Interviewer: The target is Bsr6656 protein: MLVIINGEQREVASVSVDALLSELDYEGTHFAIALNYDVVPKSRWAETSLKAGDEIEIITPRQGG

The starting antibody Fv, numbered sequentially along each chain, is: VH: EVQLVQSGAEVKKPGSSVKVSCKASGGTFSSYAISWVRQAPGQGLEWMGAIDVKRGTTNYAQKFQGRVTITADESTSTAYMELSSLRSEDTAVYYCARSGPLSPPLDYWGQGTLVTVSS VL: NFMLTQPHSVSESPGKTVTISCTRSSGDIGDDDVQWYQQRPGSAPTTVIYEDNKRPSGVPDRFSGSIDSSSNSASLTISGLKTEDEADYYCQSLDISLLESIFGGGTKLTVL

A model of the two together, with the target as the first chain:
Amino acid sequence: MLVIINGEQREVASVSVDALLSELDYEGTHFAIALNYDVVPKSRWAETSLKAGDEIEIITPRQGG
Amino acid sequence: EVQLVQSGAEVKKPGSSVKVSCKASGGTFSSYAISWVRQAPGQGLEWMGAIDVKRGTTNYAQKFQGRVTITADESTSTAYMELSSLRSEDTAVYYCARSGPLSPPLDYWGQGTLVTVSS
Amino acid sequence: NFMLTQPHSVSESPGKTVTISCTRSSGDIGDDDVQWYQQRPGSAPTTVIYEDNKRPSGVPDRFSGSIDSSSNSASLTISGLKTEDEADYYCQSLDISLLESIFGGGTKLTVL
Repeated sequence: MLVIINGEQREVASVSVDALLSELDYEGTHFAIALNYDVVPKSRWAETSLKAGDEIEIITPRQGG
Repeated sequence: EVQLVQSGAEVKKPGSSVKVSCKASGGTFSSYAISWVRQAPGQGLEWMGAIDVKRGTTNYAQKFQGRVTITADESTSTAYMELSSLRSEDTAVYYCARSGPLSPPLDYWGQGTLVTVSS
Repeated sequence: NFMLTQPHSVSESPGKTVTISCTRSSGDIGDDDVQWYQQRPGSAPTTVIYEDNKRPSGVPDRFSGSIDSSSNSASLTISGLKTEDEADYYCQSLDISLLESIFGGGTKLTVL
């Protein structure tokens, strides 16, 4: 299905936030997730479903600190 | 078994720098973020910053921006925290701690490193 | 950054129940997960609650966590208090706008 990740359209196979993060190789990091402008805490990643046209913001630490 | 082993206690003069090491064993080092947390005598825990080991990206608490540098060396499974321009109020125990998306945040802590800044 | 406010100390007798509060100063307590850490004197902290109400392996089920949106707070509840529970307890949450971990000021639990 087609979603928007950090402003870019992308075809994804995952149907939940936790599966999407695994599909995108986001592991072992300190970051935050927003779905359609609402923050999704880590405790709700597995139960949060994705649908076509969803907007996901993955917020990560700044490089070079 | 996951372990975080830190370097030994240090005594420093005001205006100098300190670099504390945190060696990880067990698990995959690059799959985690390493945070640094300090605790002044009789005080609470204070987060200083973190490094995403896989991506090499850092984030620092605003209070420490410009004085703290956090690095990691994957070949030795070791994270480092360097604090410059030391003051007496920087006297504290410095901890490293690990976090990752499939485990509790800060799920393993180092034993702590006492840094004493004497005037 | 927001602040997390905890009582400085609480005390209760063995076998009783204690609740330690963690009140968020701005924004919603539900914006990110709350963790709780136990620190015994001379030791590093250990996690007793993560993701608001989950226990790591090895933490007794008499430790529980909860969220109260109406008071904008989290709570750690320890039932069946034991003398080994005497420790400092810290809540923690992420400030998402800055990606900074925020700790509460800590609570000294005395079991008398």

Designer: Every structure and outcome here is a computed prediction, with no binding measurements behind it.

Interviewer: The first trial is heavy T58V with light I96L. Is predicted binding up, down, or flat?

Designer: Down. In the parent, the best design so far, light Ile96 rests against target Ala32 and Val39, while heavy Thr58 only grazes the target's tail. The variant has no reliable placement, so neither replacement can be singled out.

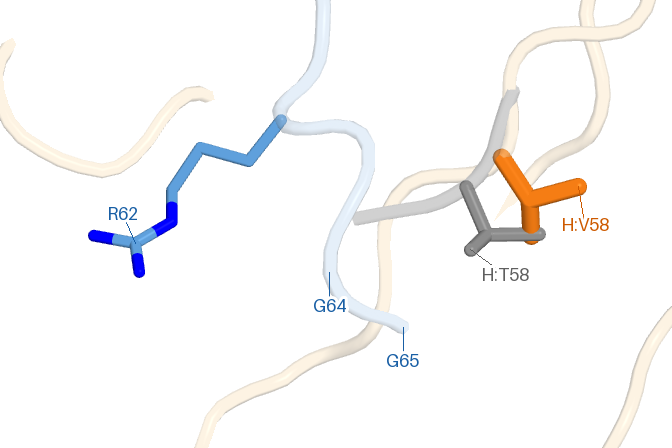
Heavy T58V, with the old side chain gray, the new one orange, and target Arg62, Gly64 and Gly65 blue. Only one of the repeated predictions is pictured each time, with dashes for its possible hydrogen bonds; the description keeps to bonds found in a majority of the models.

Interviewer: Up, down, or flat: expected binding after heavy K54Y and light D33Q?

Designer: Down. Heavy Lys54 forms a salt bridge with target Asp25, and light Asp33 hydrogen-bonds to target Ser43. Removing both charges may undermine these polar contacts, though the new arrangement is uncertain.

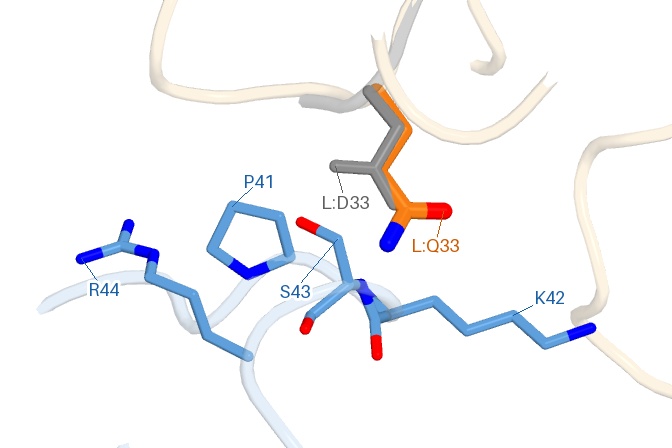
Light D33Q, overlaid on the parent's pose, with target Pro41, Lys42, Ser43 and Arg44.

Interviewer: Following heavy D52N plus light G30R, D31E and L94Y, how does the binder compare with the parent?

Designer: It is predicted to bind worse. Heavy Asp52 and light Leu94 originally meet target Thr29 and His30, respectively, while light Gly30 and Asp31 brush target Pro41. With four replacements and no dependable pose, the cause stays open.

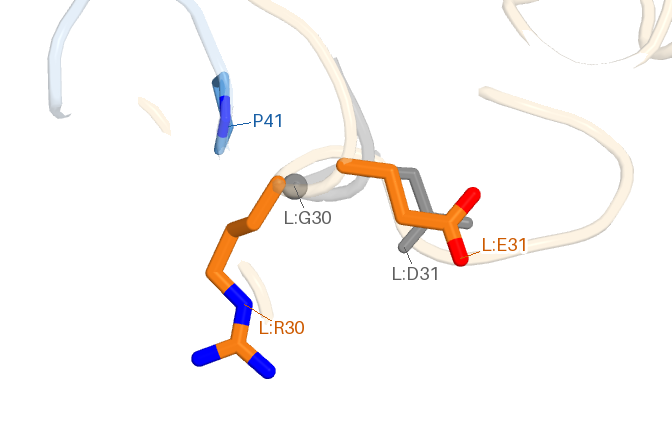
Light D31E and G30R, overlaid on the parent's pose, with target Pro41.

Interviewer: Is light L94F alone expected to enhance affinity, reduce it, or be neutral?

Designer: To reduce it. Leu94, in light CDR3, lies against target His30. Phenylalanine puts a larger, flat ring there, but the model cannot settle how this variant sits.

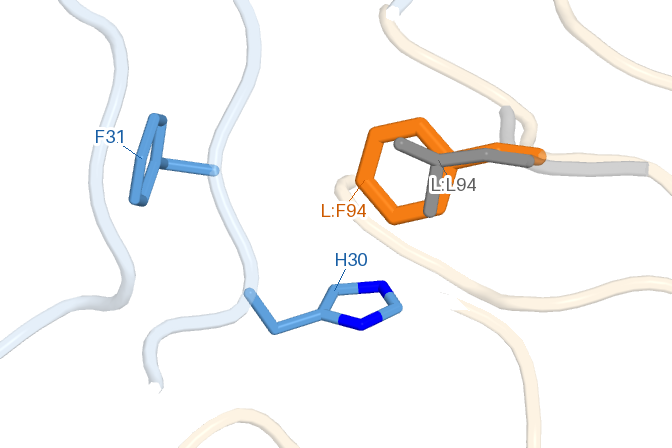
Light L94F, overlaid on the parent's pose, with target His30 and Phe31.

Interviewer: Is the binder improved by heavy Y32N and light D32N?

Designer: It appears not; predicted binding worsens. Heavy Tyr32 only skims target Gly28, as light Asp32 does target Pro41. Such faint contacts don't explain the decline, and the new ones are unresolved.

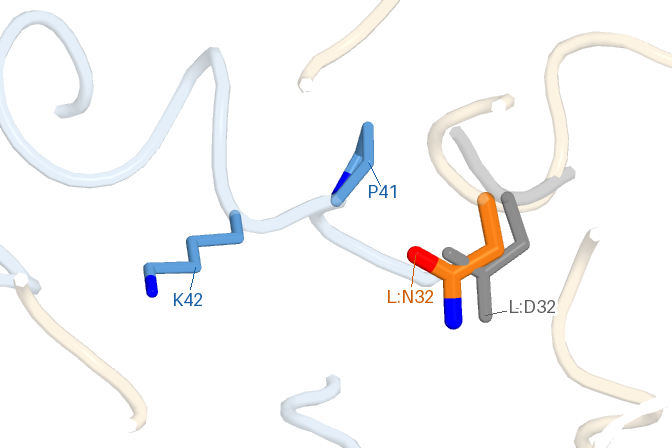
Light D32N with target Pro41 and Lys42.

Interviewer: Is complex formation favoured or disfavoured by heavy G56M and light L94A?

Designer: Disfavoured, in the prediction. Heavy Gly56 has no consistent partner, while alanine removes most of the light-chain leucine that meets target His30. Lost packing or lost glycine flexibility could matter, but there is no trustworthy pose to check.

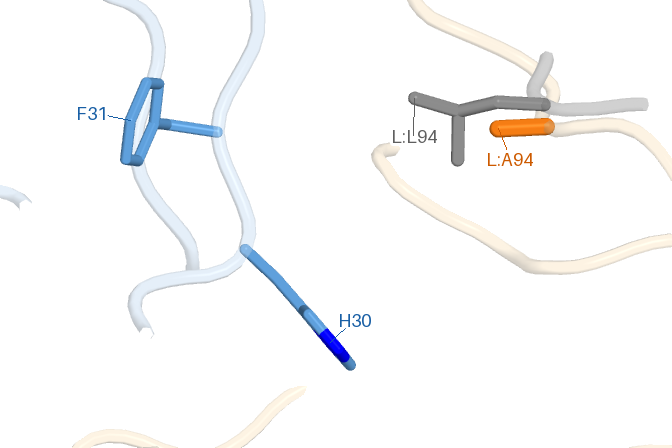
Light L94A with target His30 and Phe31.

Interviewer: Do light L94F and S101D together send predicted binding up, down, or leave it flat?

Designer: Up, and this becomes the parent. Light Phe94 reaches target Phe31 as well as His30, and light Asp101 hydrogen-bonds to that histidine, where serine had no steady contact. Since L94F alone fares worse, the aspartate makes the difference in this pairing, perhaps by anchoring the histidine ring.

The pose also shifts: heavy CDR2 loses its contacts with target Asp25 and Tyr26 and gains hydrogen bonds to target Gln63 and Gly64.

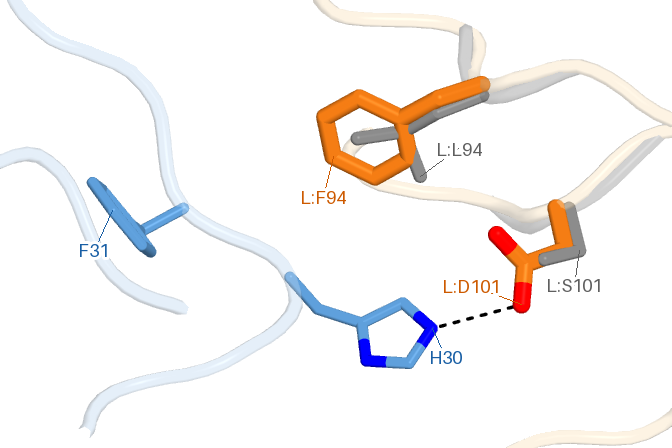
Light L94F and S101D with target His30 and Phe31, the old binder overlaid on the new pose.

Interviewer: Up, down, or flat: modelled binding after light I96V and L99I?

Designer: Down, by a lot. Light Ile96 covers target Ala32 and Val39, and light Leu99 nestles among target Phe31, Ala32, Thr60 and Pro61. Shortening one side chain and moving the other's branch may spoil this largely hydrophobic fit; no convincing complex emerges.

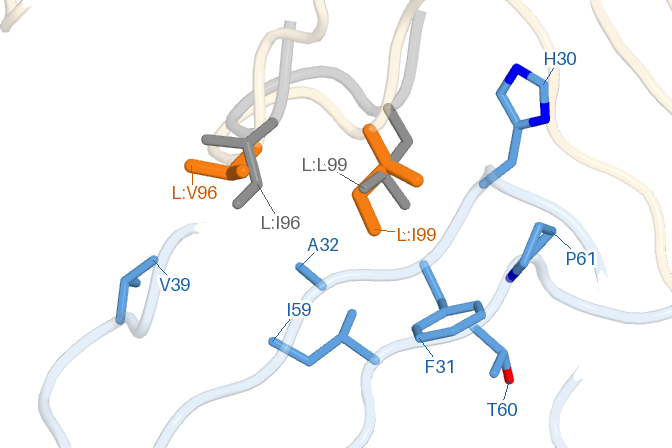
Light L99I and I96V with target Phe31, Ala32, Val39, Thr60 and Pro61.

Interviewer: Following heavy D52E, how does the binder compare with the parent?

Designer: It is expected to bind worse. Heavy Asp52 now sits loosely beside target Glu27, Gly28 and Thr29. Glutamate keeps the charge and adds reach, but its placement is uncertain, leaving the decline unexplained.

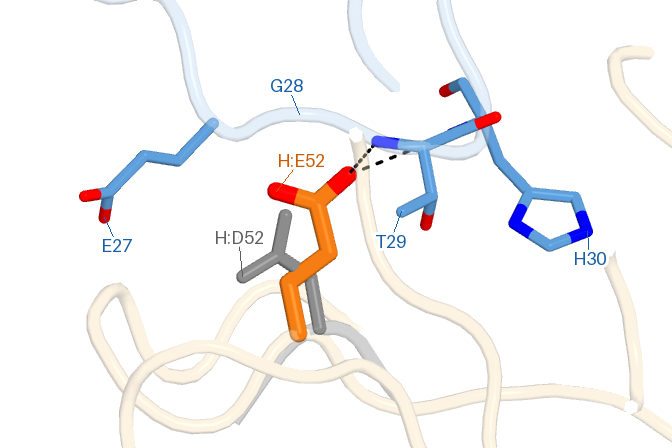
Heavy D52E with target Glu27, Gly28, Thr29 and His30.

Interviewer: How would you categorise heavy R55S: affinity-enhancing, reducing, or neutral?

Designer: Affinity-reducing, by prediction. Heavy Arg55 bonds to target Gln63 through its own backbone, which serine could also do. That contact alone doesn't account for the result, and the variant finds no clear pose.

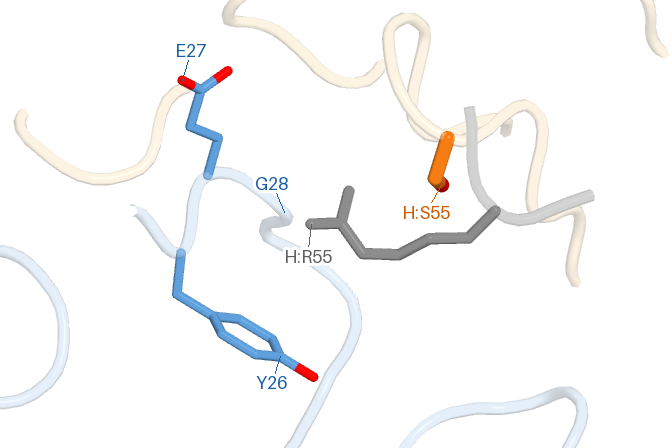
Heavy R55S with target Tyr26, Glu27 and Gly28.

Interviewer: Is the binder improved by light D32E?

Designer: It appears so in the model, and the replacement is kept. Light Asp32 hardly reaches target Pro41 and Lys42, whereas glutamate hydrogen-bonds to the backbone of that lysine. One extra methylene probably brings the carboxylate within range.

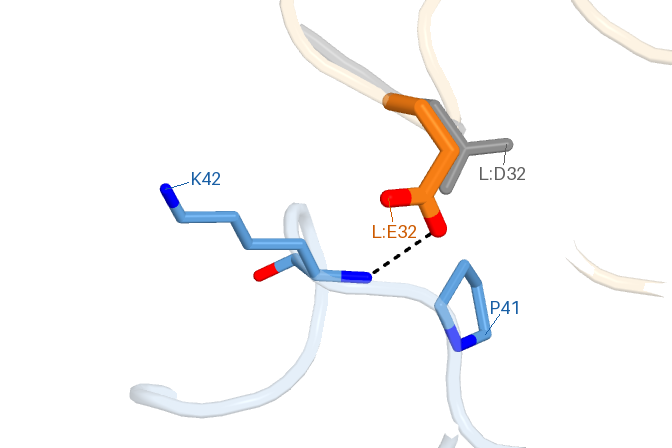
Light D32E with target Pro41 and Lys42.

Interviewer: Is complex formation favoured or disfavoured by light F94L and I96V?

Designer: Disfavoured, as computed. Light position 94 goes from packing against target His30 and Phe31 to merely grazing them, and light position 96 likewise loosens on target Ala32 and Val39. The smaller side chains seem to underfill the interface, though their effects can't be separated.

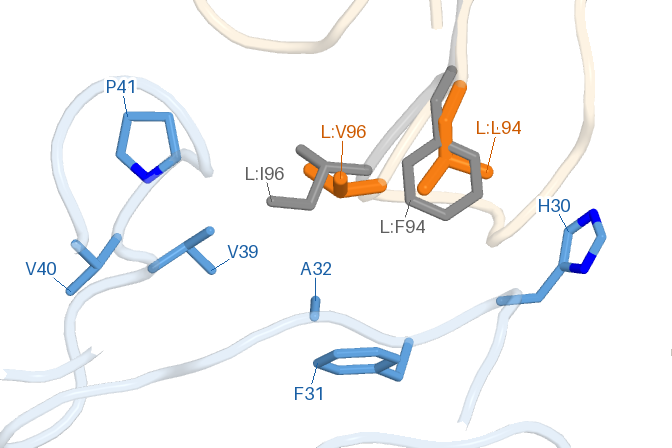
Light I96V and F94L with target His30, Phe31, Ala32 and Val39.

Interviewer: Take heavy A33G, D52E, R55S and T57R. Is predicted binding up, down, or flat?

Designer: About flat, so the parent stays. Heavy Glu52 keeps the bond that aspartate now makes to the backbone of target Thr29 and adds contact with target Gly28. Heavy position 57 trades target Arg62 and Gln63 for Thr60. Meanwhile, heavy Gly33 loosens on target Thr29 and heavy Ser55 loses the bond to target Gln63. Gains and losses may cancel.

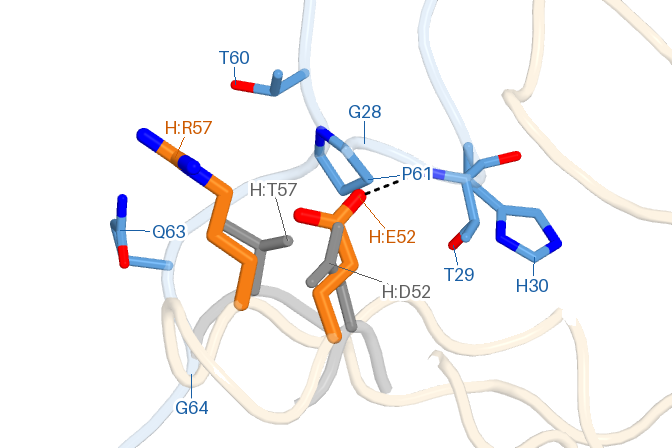
Heavy T57R and D52E with target Gly28, Thr29, Thr60 and Gln63.

Interviewer: Up, down, or flat: expected binding after heavy D52E, T57R and P104N with light I96T?

Designer: Up, and all four carry forward. Heavy Glu52 and Arg57 repeat their contacts from the previous trial. Heavy Asn104 lies against target His30 and hydrogen-bonds to its backbone, where proline had no lasting contact, and heavy Asn59 gains a bond to that backbone too. Light Thr96 keeps target Ala32 but gives up Val39. A firmer hold on the histidine is a plausible reason, though no replacement is isolated.

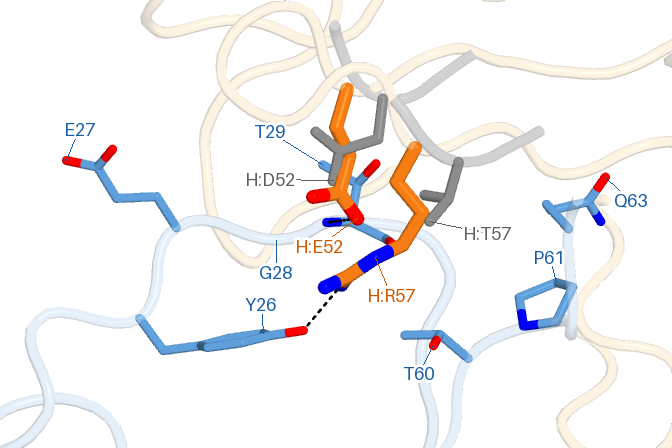
Heavy T57R and D52E with target Tyr26, Gly28, Thr29 and Thr60.

Interviewer: Following light L99H, how does the binder compare with the parent?

Designer: It is predicted to bind far worse. Light Leu99 fills a patch formed by target Phe31, Ile59, Thr60 and Pro61. A polar, planar histidine probably suits that greasy surface poorly, and the variant cannot be placed with confidence.

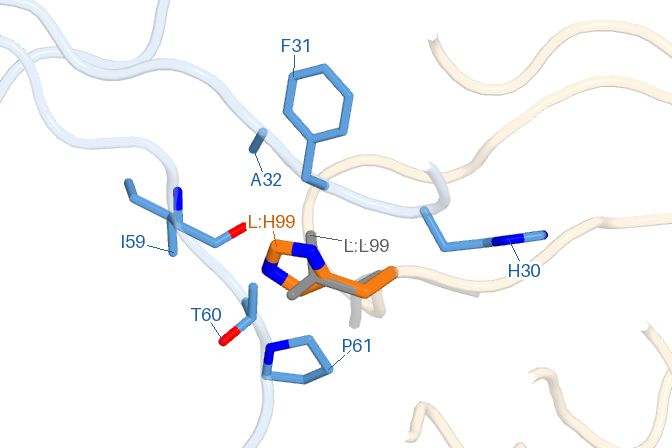
Light L99H with target Phe31, Ile59, Thr60 and Pro61.

Interviewer: Categorise heavy V53P with S99V: affinity-enhancing, reducing, or neutral?

Designer: Roughly neutral in the prediction, so neither is kept. Heavy position 53 has no stable contact either way. Heavy Val99 presses against target Thr29 and His30, where serine only brushed the threonine. However, heavy Glu52 and Asn59 lose their bonds to the target backbone and heavy Pro101 leaves target Glu27, which may offset the gain.

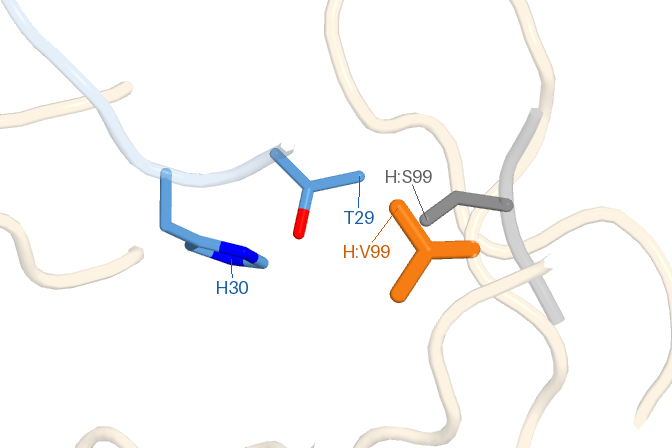
Heavy S99V with target Thr29 and His30.

Interviewer: Is the binder improved by heavy R57N and light G30T?

Designer: It appears not; modelled binding worsens. Heavy Asn57 gives up arginine's contact with target Thr60 and scarcely reaches Gln63, while light Thr30 keeps glycine's backbone bond to target Ser43. Heavy Asn59 and Asn104 also let go of target His30, suggesting the cost spreads beyond the replaced residues.

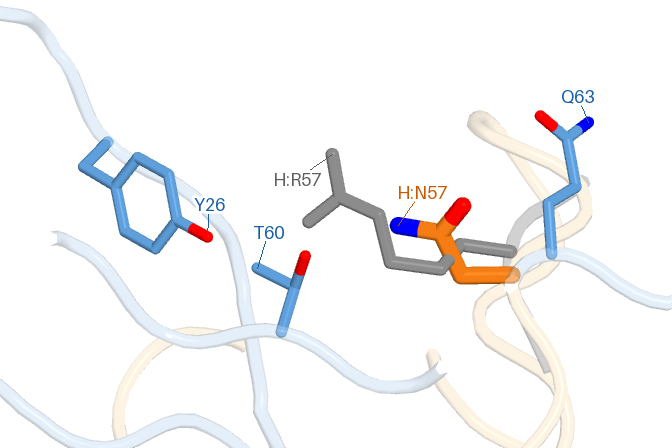
Heavy R57N with target Tyr26, Thr60 and Gln63.

Interviewer: Is complex formation favoured or disfavoured by heavy A33G and G100V?

Designer: Favoured, according to the prediction, and both are kept. Heavy Gly33 loses alanine's packing against target Thr29, which heavy position 100 only skims before and after. Heavy Ser103 gains contact with target Lys42, but heavy Glu52, Lys54 and Leu102 lose contacts with target Thr29, Glu27 and Tyr26, respectively. These changes don't explain the improvement; altered loop shape is one possibility.

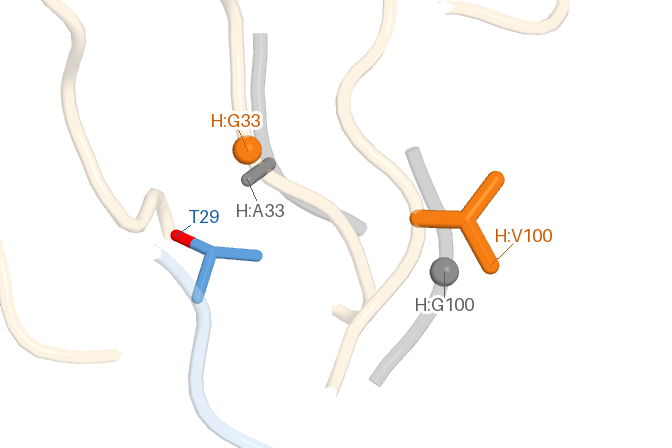
Heavy A33G and G100V with target Thr29.

Interviewer: Which design is best overall?

Designer: That one, which is predicted to be far better than the start. It carries heavy A33G, D52E, T57R, G100V and P104N, and light D32E, L94F, I96T and S101D.

Its sequence is: VH: EVQLVQSGAEVKKPGSSVKVSCKASGGTFSSYGISWVRQAPGQGLEWMGAIEVKRGRTNYAQKFQGRVTITADESTSTAYMELSSLRSEDTAVYYCARSVPLSNPLDYWGQGTLVTVSS VL: NFMLTQPHSVSESPGKTVTISCTRSSGDIGDEDVQWYQQRPGSAPTTVIYEDNKRPSGVPDRFSGSIDSSSNSASLTISGLKTEDEADYYCQSFDTSLLEDIFGGGTKLTVL

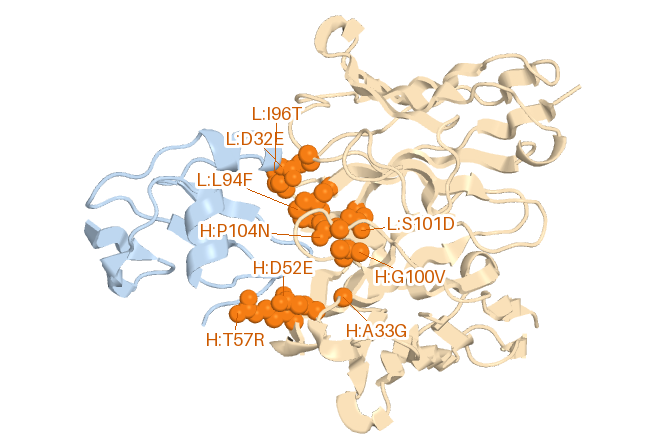
The whole final complex, with the target pale blue, the binder pale orange, and side chains that differ from the start as orange spheres.

Interviewer: What does this target want from a binder?

Designer: The predictions favour surrounding target His30 with an aromatic ring at light 94, a carboxylate at light 101, and hydrogen-bonding amides at heavy 59 and 104. Beside these, they favour leucine at light 99 against target Phe31, Ile59, Thr60 and Pro61.

On one flank, acidic light CDR1 residues suit target Lys42, with Glu32 reaching its backbone and Asp33 forming a salt bridge. On the other, a long arginine at heavy 57 spans target Tyr26, Thr60 and Gln63.

The predictions argue against histidine at light 99, pairing light I96V with L99I or F94L, and introducing light Phe94 without Asp101. They also favour judging replacements in context: heavy D52E fares worse alone in an earlier parent, yet belongs to the best design.